# Design review: a minibinder against a low molecular weight phosphatase

The target is a low molecular weight phosphatase family protein from Acidobacteriota.

Target sequence: MVRLTILFVCIGNSCRSPMAEAIARVLGGTMVDARSAGISPLGWVSEQTIDTLEALGYPSAGLSSKGLDEVDLGGVDIVLSLLGDRGLDHVPHSIGGRRDAWVITDPFGEDDEVYREVARELEHRIRALLSEESDLELFST

Starting minibinder: QRVLTPEERLAPRLAQVFEVLRAMRELDPPSPERLLRIGVLRIRHVYREVGMSASDDEAAAIYREGMQ

Backbone model:
């Protein structure tokens, strides 16, 4: 079975992209290989990110803050910048696959409600993405 | 076998915080006030991580020095 590999990119890999990875892992199940990285990794995943994910039922085990040079970039089908098109300028084209960008609010330093709002927006966007990919199911092609 | 001092453990963590803060300012700029608040929180976090402490005022001074 061929999995859809999605690489989420933000600046620090501490809030937005680890959150997206965790959510995509659950919503996509065995059909998705979710990964994340930062343009300038902070080195740790924010406690509020972990707490928000766990409160919403998304496991946080295995999440880390890492750079693009520290993640397996092989076989990436979709590169998703969470800071708009500017983020894509920092992702090598050699990665391959489709490139896309979302503008997602950076919740760091904000109240828990902002973290939940970001999670809900990511849930919505990831569901839409996976629905499109499922309609275009290409296992044998 | 040499044990690193808290200051030696702090230095690379603090440098990484400033790399991230500068990337934020360039790529996804918050207001200057919000960036300062984020900076203070992150600086205090890495201080605590190595067993040190910094007040809000001390962290703000560190932030201003590093973001010049």

All structures and effects on binding described here are computed predictions, not measurements.

Design 1. Asp28→Tyr + Arg34→Ala makes the starting binder far less likely to bind, by the model. Asp28, on the binder's first helix, originally forms a salt bridge with target Arg16. Arg34, on the second, pairs with target Glu110 and hydrogen-bonds to the backbone of Asp106 and Phe108. The variant has no reliable placement, possibly because both helices lose a charged anchor at once.

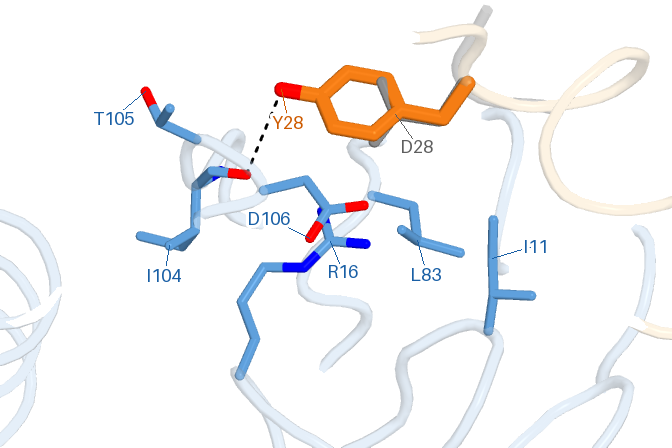
Asp28→Tyr near target Ile11, Arg16 and Asp106, with the old side chain in gray, the new one in orange and target residues in blue. Each close-up shows one of several predicted models, with close polar atoms joined by dashes; the text counts only contacts that most of the models share.

Design 2. With Ala23→Gly + Arg34→Val + Leu41→Val, predicted affinity is far lower than at the start, and the binding mode is again uncertain. Binder Ala23 and Leu41 only graze the target, so losing Arg34's polar contacts is a plausible cause, although glycine may also loosen the first helix.

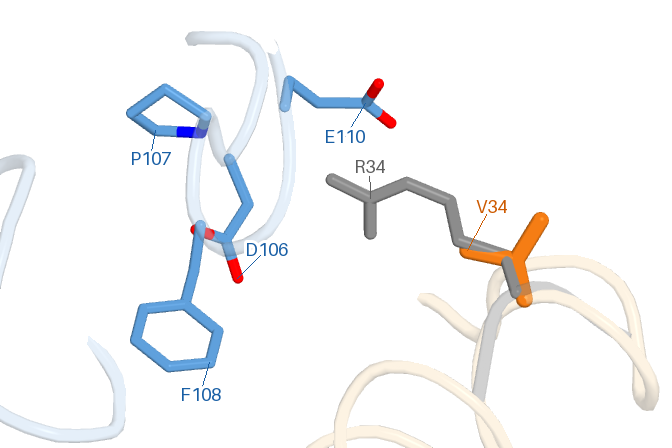
Arg34→Val, with the variant overlaid on the earlier design's pose, beside target Asp106, Phe108 and Glu110.

Design 3. Ala23→Leu + Pro29→Arg is predicted to be strongly beneficial, and becomes the best design so far. Where alanine hardly reaches the target, Leu23 packs against its Ile11 and Ile39. Binder Arg29, in the loop after the first helix, lies against target Arg86 despite their like charges. Binder Gln16 also shifts its hydrogen bonding from target Leu42 to Ser40. Filling the hydrophobic space is the likelier source of the gain, but neither substitution is tested alone.

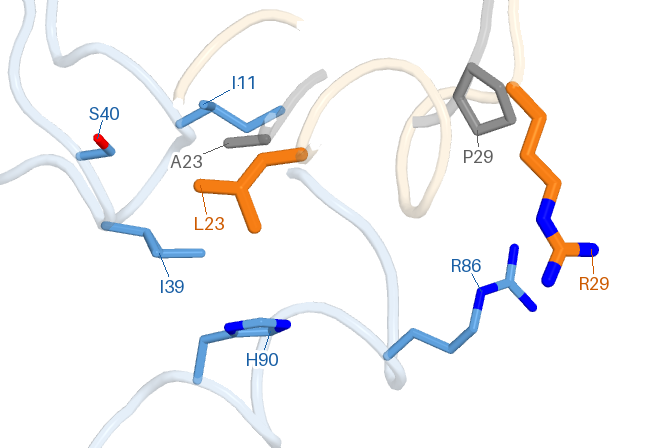
Ala23→Leu + Pro29→Arg with target Ile11, Ile39, Ser40, Arg86 and His90.

Design 4. Asp28→Ser + Arg34→Ala is predicted to be severely deleterious relative to design 3. The model cannot settle on a complex once the salt bridges to target Arg16 and Glu110 are both removed. Since serine is small, the bulk of tyrosine is probably not the whole explanation for design 1.

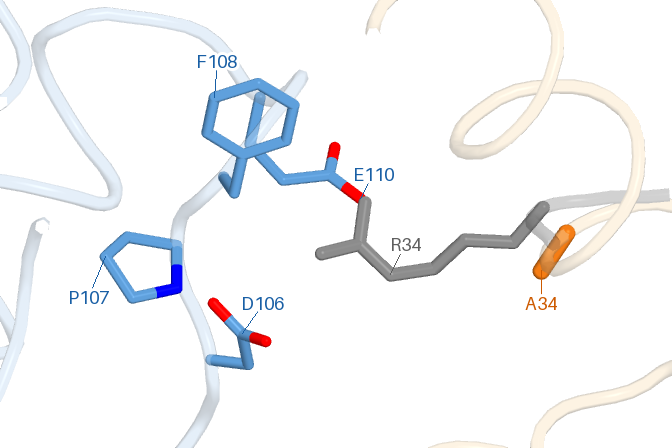
Arg34→Ala beside target Asp106, Pro107, Phe108 and Glu110.

Design 5. Asp28→Ala + Arg42→Pro raises predicted affinity and replaces design 3 as the best design so far. Ala28 gives up the salt bridge to target Arg16, but also removes a negative charge near target Asp106. On the second helix, Pro42 packs against target Trp44 and Phe108, where arginine contacted Leu42 and Phe108. Binder Arg13 gains a hydrogen bond to the target's Leu42 backbone. Proline usually strains a helix, so any benefit from it may come from placing an uncharged side chain on this hydrophobic patch.

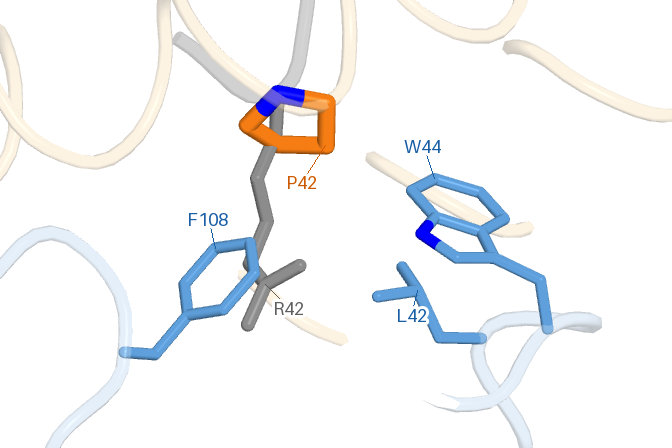
Arg42→Pro among target Leu42, Trp44 and Phe108.

Design 6. Arg13→Ala + Val17→Ile + Glu19→Ala is less likely to bind than design 5, by the model. Ala13 loses arginine's hydrogen bond to the target's Leu42 backbone and its packing on Trp44. Binder Ile17 now reaches that tryptophan, apparently without making up the difference, while position 19 only brushes target Ser40 before and after.

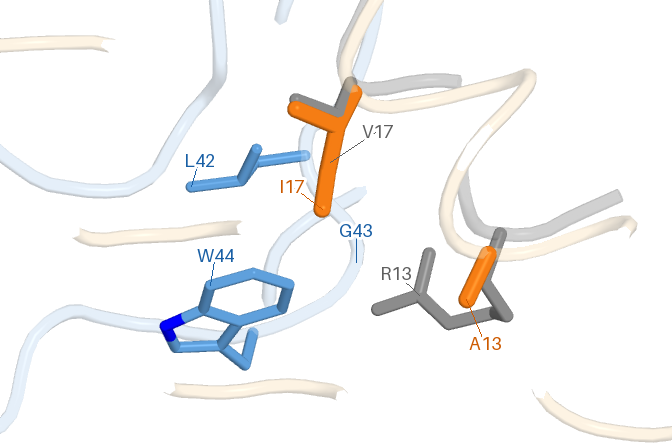
Arg13→Ala + Val17→Ile near target Leu42, Gly43 and Trp44.

Design 7. Predicted affinity falls below that of design 5 with Gln16→Arg + Val20→Thr. Binder Arg16 rests on target Pro41 without glutamine's hydrogen bond to its backbone, and binder Arg13 loses its bond to target Leu42. Thr20 keeps valine's packing and adds hydrogen bonds to target Ser40. These may be a poor trade, since a buried hydroxyl must first give up its bonds to water.

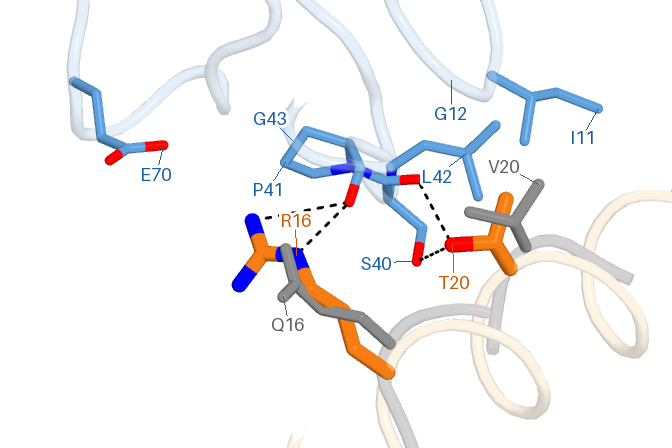
Gln16→Arg + Val20→Thr with target Ile11, Ser40, Pro41 and Leu42.

Design 8. Ala28→Asp + Pro42→Met + Ser55→Thr is predicted to be beneficial and becomes the best design so far. Asp28 restores the salt bridge to target Arg16. Met42 spans target Leu42, Trp44 and Phe108, combining the partners of the earlier arginine and proline, and binder Arg34 gains hydrogen bonds to the target's Asp106 and Phe108 backbone. Position 55, in a binder loop, stays clear of the interface. Flexible, nonpolar methionine plausibly suits both the patch and the helix, though its contribution is not isolated.

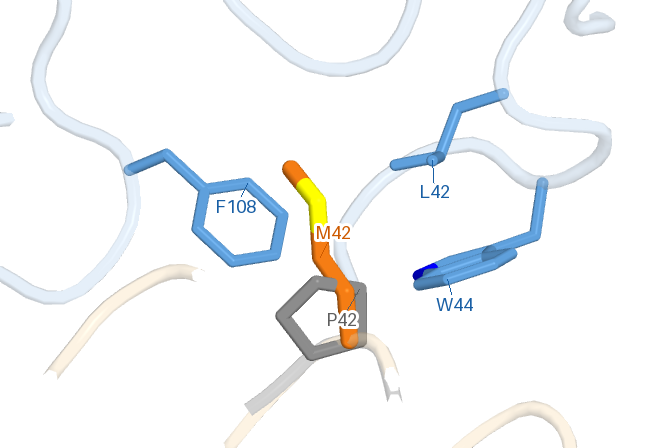
Pro42→Met among target Leu42, Trp44 and Phe108.

Design 9. Leu27→Ala + Leu41→Met + Met42→Tyr has lower predicted affinity than design 8. Leu27 packs against target Ile11, Arg86 and His90 and makes a backbone hydrogen bond to Arg86, whereas alanine only skims this surface. Binder Met41 and Tyr42 retain their predecessors' partners, with Met41 adding target Gly109. The lost packing at position 27 is therefore the leading suspect.

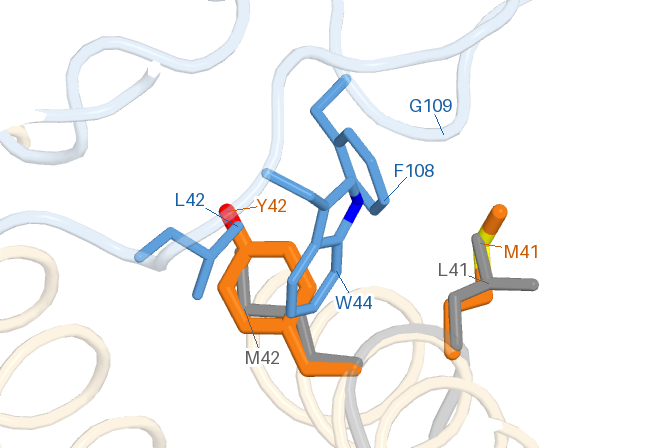
Leu41→Met + Met42→Tyr beside target Leu42, Trp44, Phe108 and Gly109.

Design 10. Arg34→Ala + Ile38→Ala + His45→Arg is predicted to be neutral, so design 8 stays. Binder Ala38 still contacts target Phe108, and Arg45 takes over histidine's packing on Trp44. Ala34 loses the backbone hydrogen bonds and the salt bridge to target Glu110. Arg34 thus appears dispensable here, unlike what designs 1, 2 and 4 suggest, perhaps because Asp28, Leu23 and Met42 together secure the binder.

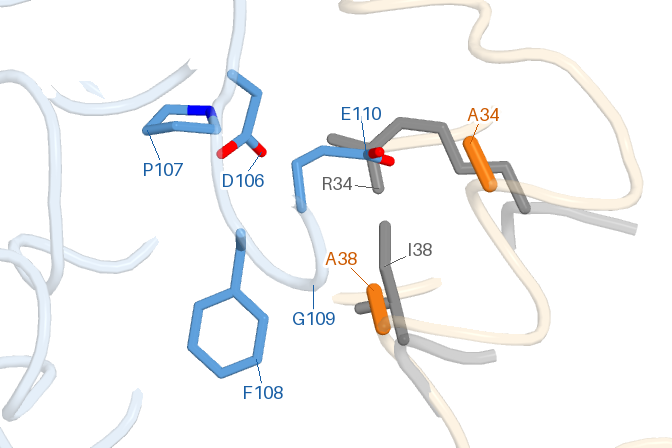
Arg34→Ala + Ile38→Ala near target Asp106, Phe108 and Glu110.

Design 11. Arg13→Leu + Leu23→Lys + Asp28→Glu leaves predicted affinity about level with design 8, which is kept. Leu13 loses the hydrogen bond to target Leu42. Lys23 no longer touches target His90 but still packs on Ile11 and Ile39, presumably through its hydrocarbon stem. Glu28 keeps the salt bridge to target Arg16 and adds packing on Ile11 and Leu83, which may offset the losses.

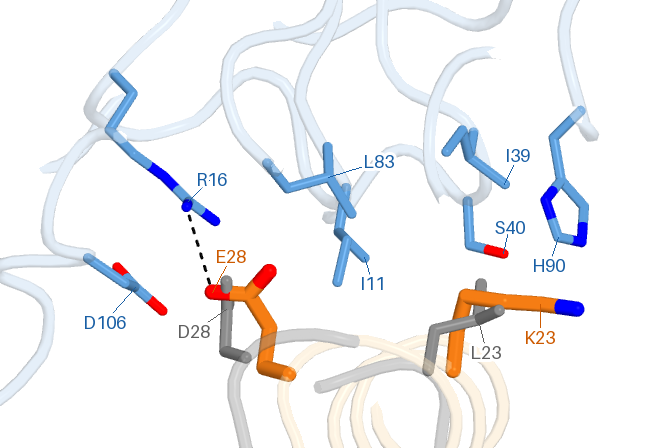
Leu23→Lys + Asp28→Glu with target Ile11, Arg16, Ile39, Leu83 and Asp106.

Design 12. Glu19→Gly + Val20→Ala is about as likely to bind as design 8, by the model, and is not carried forward. Gly19 largely loses contact with target Ser40. Ala20 gives up target Ile11, but keeps Leu42 and forms a backbone hydrogen bond to Ser40. Binder Gln16 releases target Pro41 while binder Val17 gains Trp44, suggesting that this stretch can rearrange around smaller side chains.

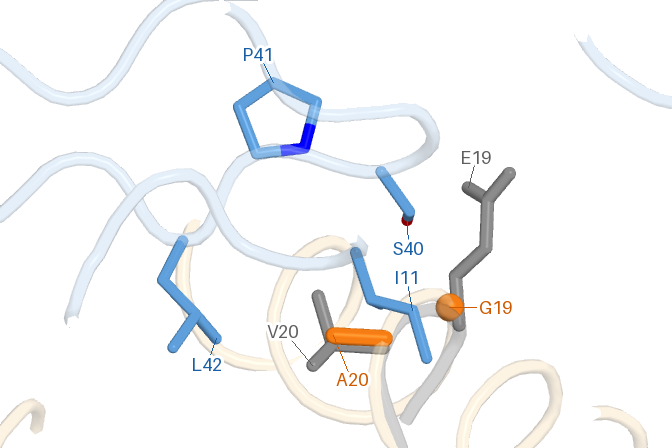
Glu19→Gly + Val20→Ala beside target Ile11, Ser40, Pro41 and Leu42.

Design 13. Glu26→Leu + Asp28→Asn is predicted to be neutral, leaving design 8 in place. Position 26 goes from glancing contact to a backbone hydrogen bond with target Arg86. Asn28 exchanges the salt bridge to target Arg16 for a hydrogen bond to Asp106. Between these opposite charges, losing an attraction and relieving a repulsion may roughly cancel.

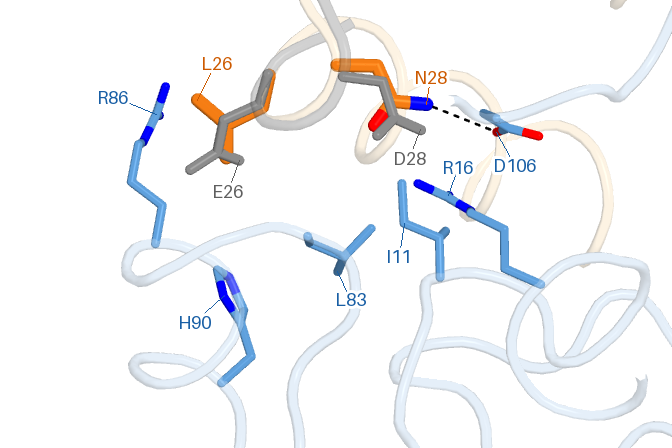
Glu26→Leu + Asp28→Asn near target Arg16, Arg86, His90 and Asp106.

Design 14. Predicted affinity is essentially unchanged by Arg37→His + Ile38→Ala + Leu41→Ile, and design 8 remains. His37 replaces the salt bridge to target Glu110 with packing and a hydrogen bond at the Gly109 backbone. Binder Ala38 and Ile41 both stay on target Phe108, which seems to accept aliphatic neighbors of different shapes.

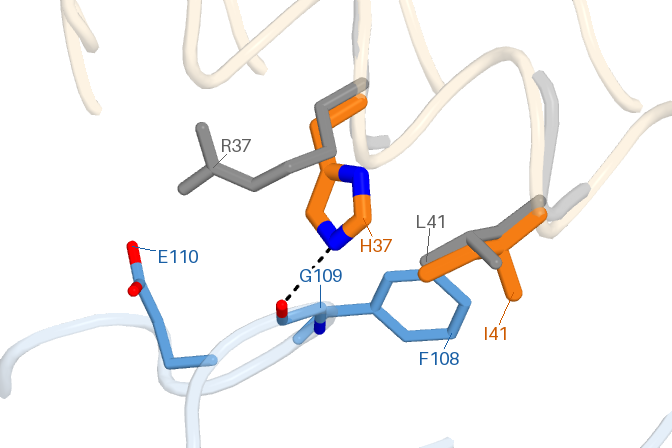
Arg37→His + Leu41→Ile beside target Phe108, Gly109 and Glu110.

Design 15. Arg13→Trp + Leu23→Glu + Ile38→Trp is far less likely to bind than design 8, by the model. Trp13 keeps the hydrogen bond to target Leu42 and adds packing on Trp44. Trp38 extends to target Asp106 and bonds to the Phe108 backbone, while binder Arg34 loses its own bond there. Glu23 all but loses leucine's packing on target Ile11, Ile39 and His90. A carboxylate probably suits this hydrophobic site less than lysine's longer stem does, though the bulky tryptophans may share the blame.

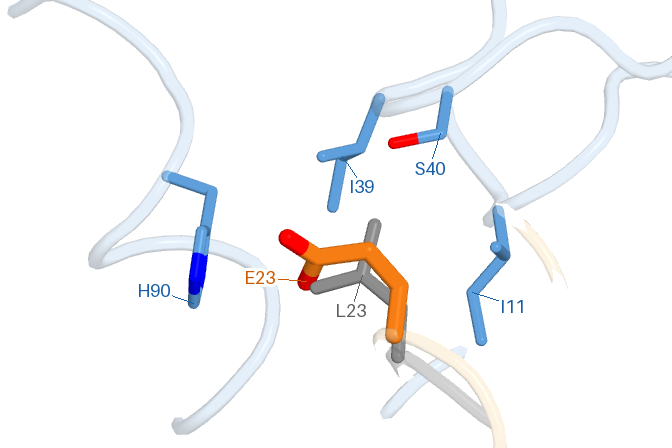
Leu23→Glu with target Ile11, Ile39, Ser40 and His90.

Design 16. Arg34→Val + Met42→Gln is predicted to be neutral against design 8. Val34 loses arginine's polar contacts and only grazes target Glu110, echoing design 10. Gln42 covers target Leu42, Trp44 and Phe108 as methionine does, suggesting that a similarly long, uncharged side chain can serve.

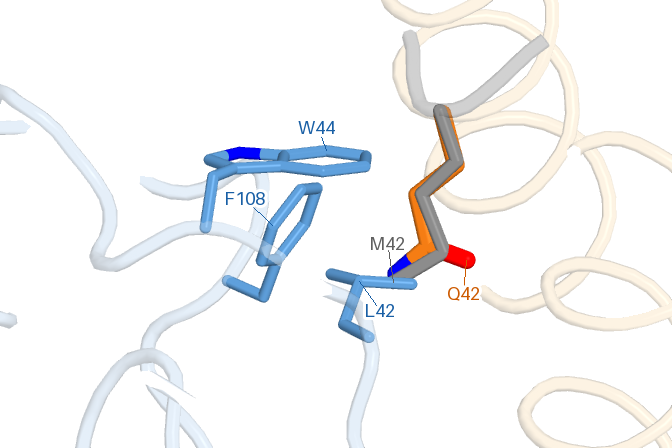
Met42→Gln among target Leu42, Trp44 and Phe108.

Design 8 is the best overall, with a confidently modelled interface and far higher predicted affinity than the start. Its net substitutions are Ala23→Leu + Pro29→Arg + Arg42→Met + Ser55→Thr.

Final sequence: QRVLTPEERLAPRLAQVFEVLRLMRELDRPSPERLLRIGVLMIRHVYREVGMSATDDEAAAIYREGMQ

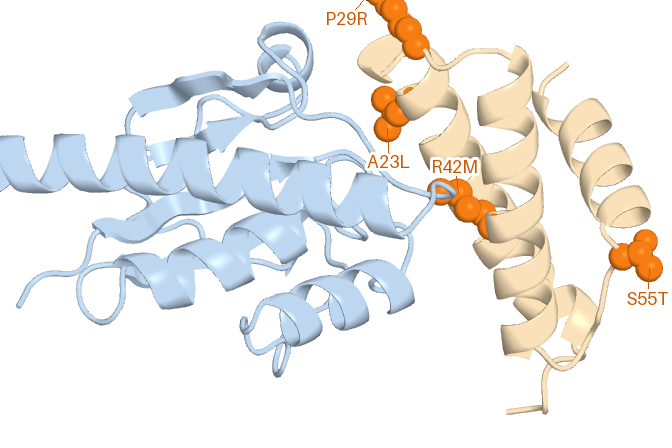
The final complex, with the target in pale blue, the binder in pale orange and side chains that differ from the start as orange spheres.

The predictions favor a binder that covers two largely hydrophobic patches on the target's loops. On the first helix, leucines at positions 23 and 27 fill the surface around target Ile11, Ile39 and His90. On the second, an uncharged residue such as methionine or glutamine at 42 spans target Leu42, Trp44 and Phe108, flanked by aliphatic residues at 38, 41 and 46. Binder Arg13 and Gln16 add hydrogen bonds to the target backbone, though each bond can be lost in some settings.

The charged contacts are more negotiable. Binder position 28 accepts aspartate, glutamate, asparagine or alanine while Arg34 is present, and Arg34 can go once the improved packing and Asp28 are in place. The predictions argue against removing both together, and more tentatively against glutamate at 23, alanine at 27, and arginine at 16 paired with threonine at 20. Because every design changes several residues, these preferences remain inferences.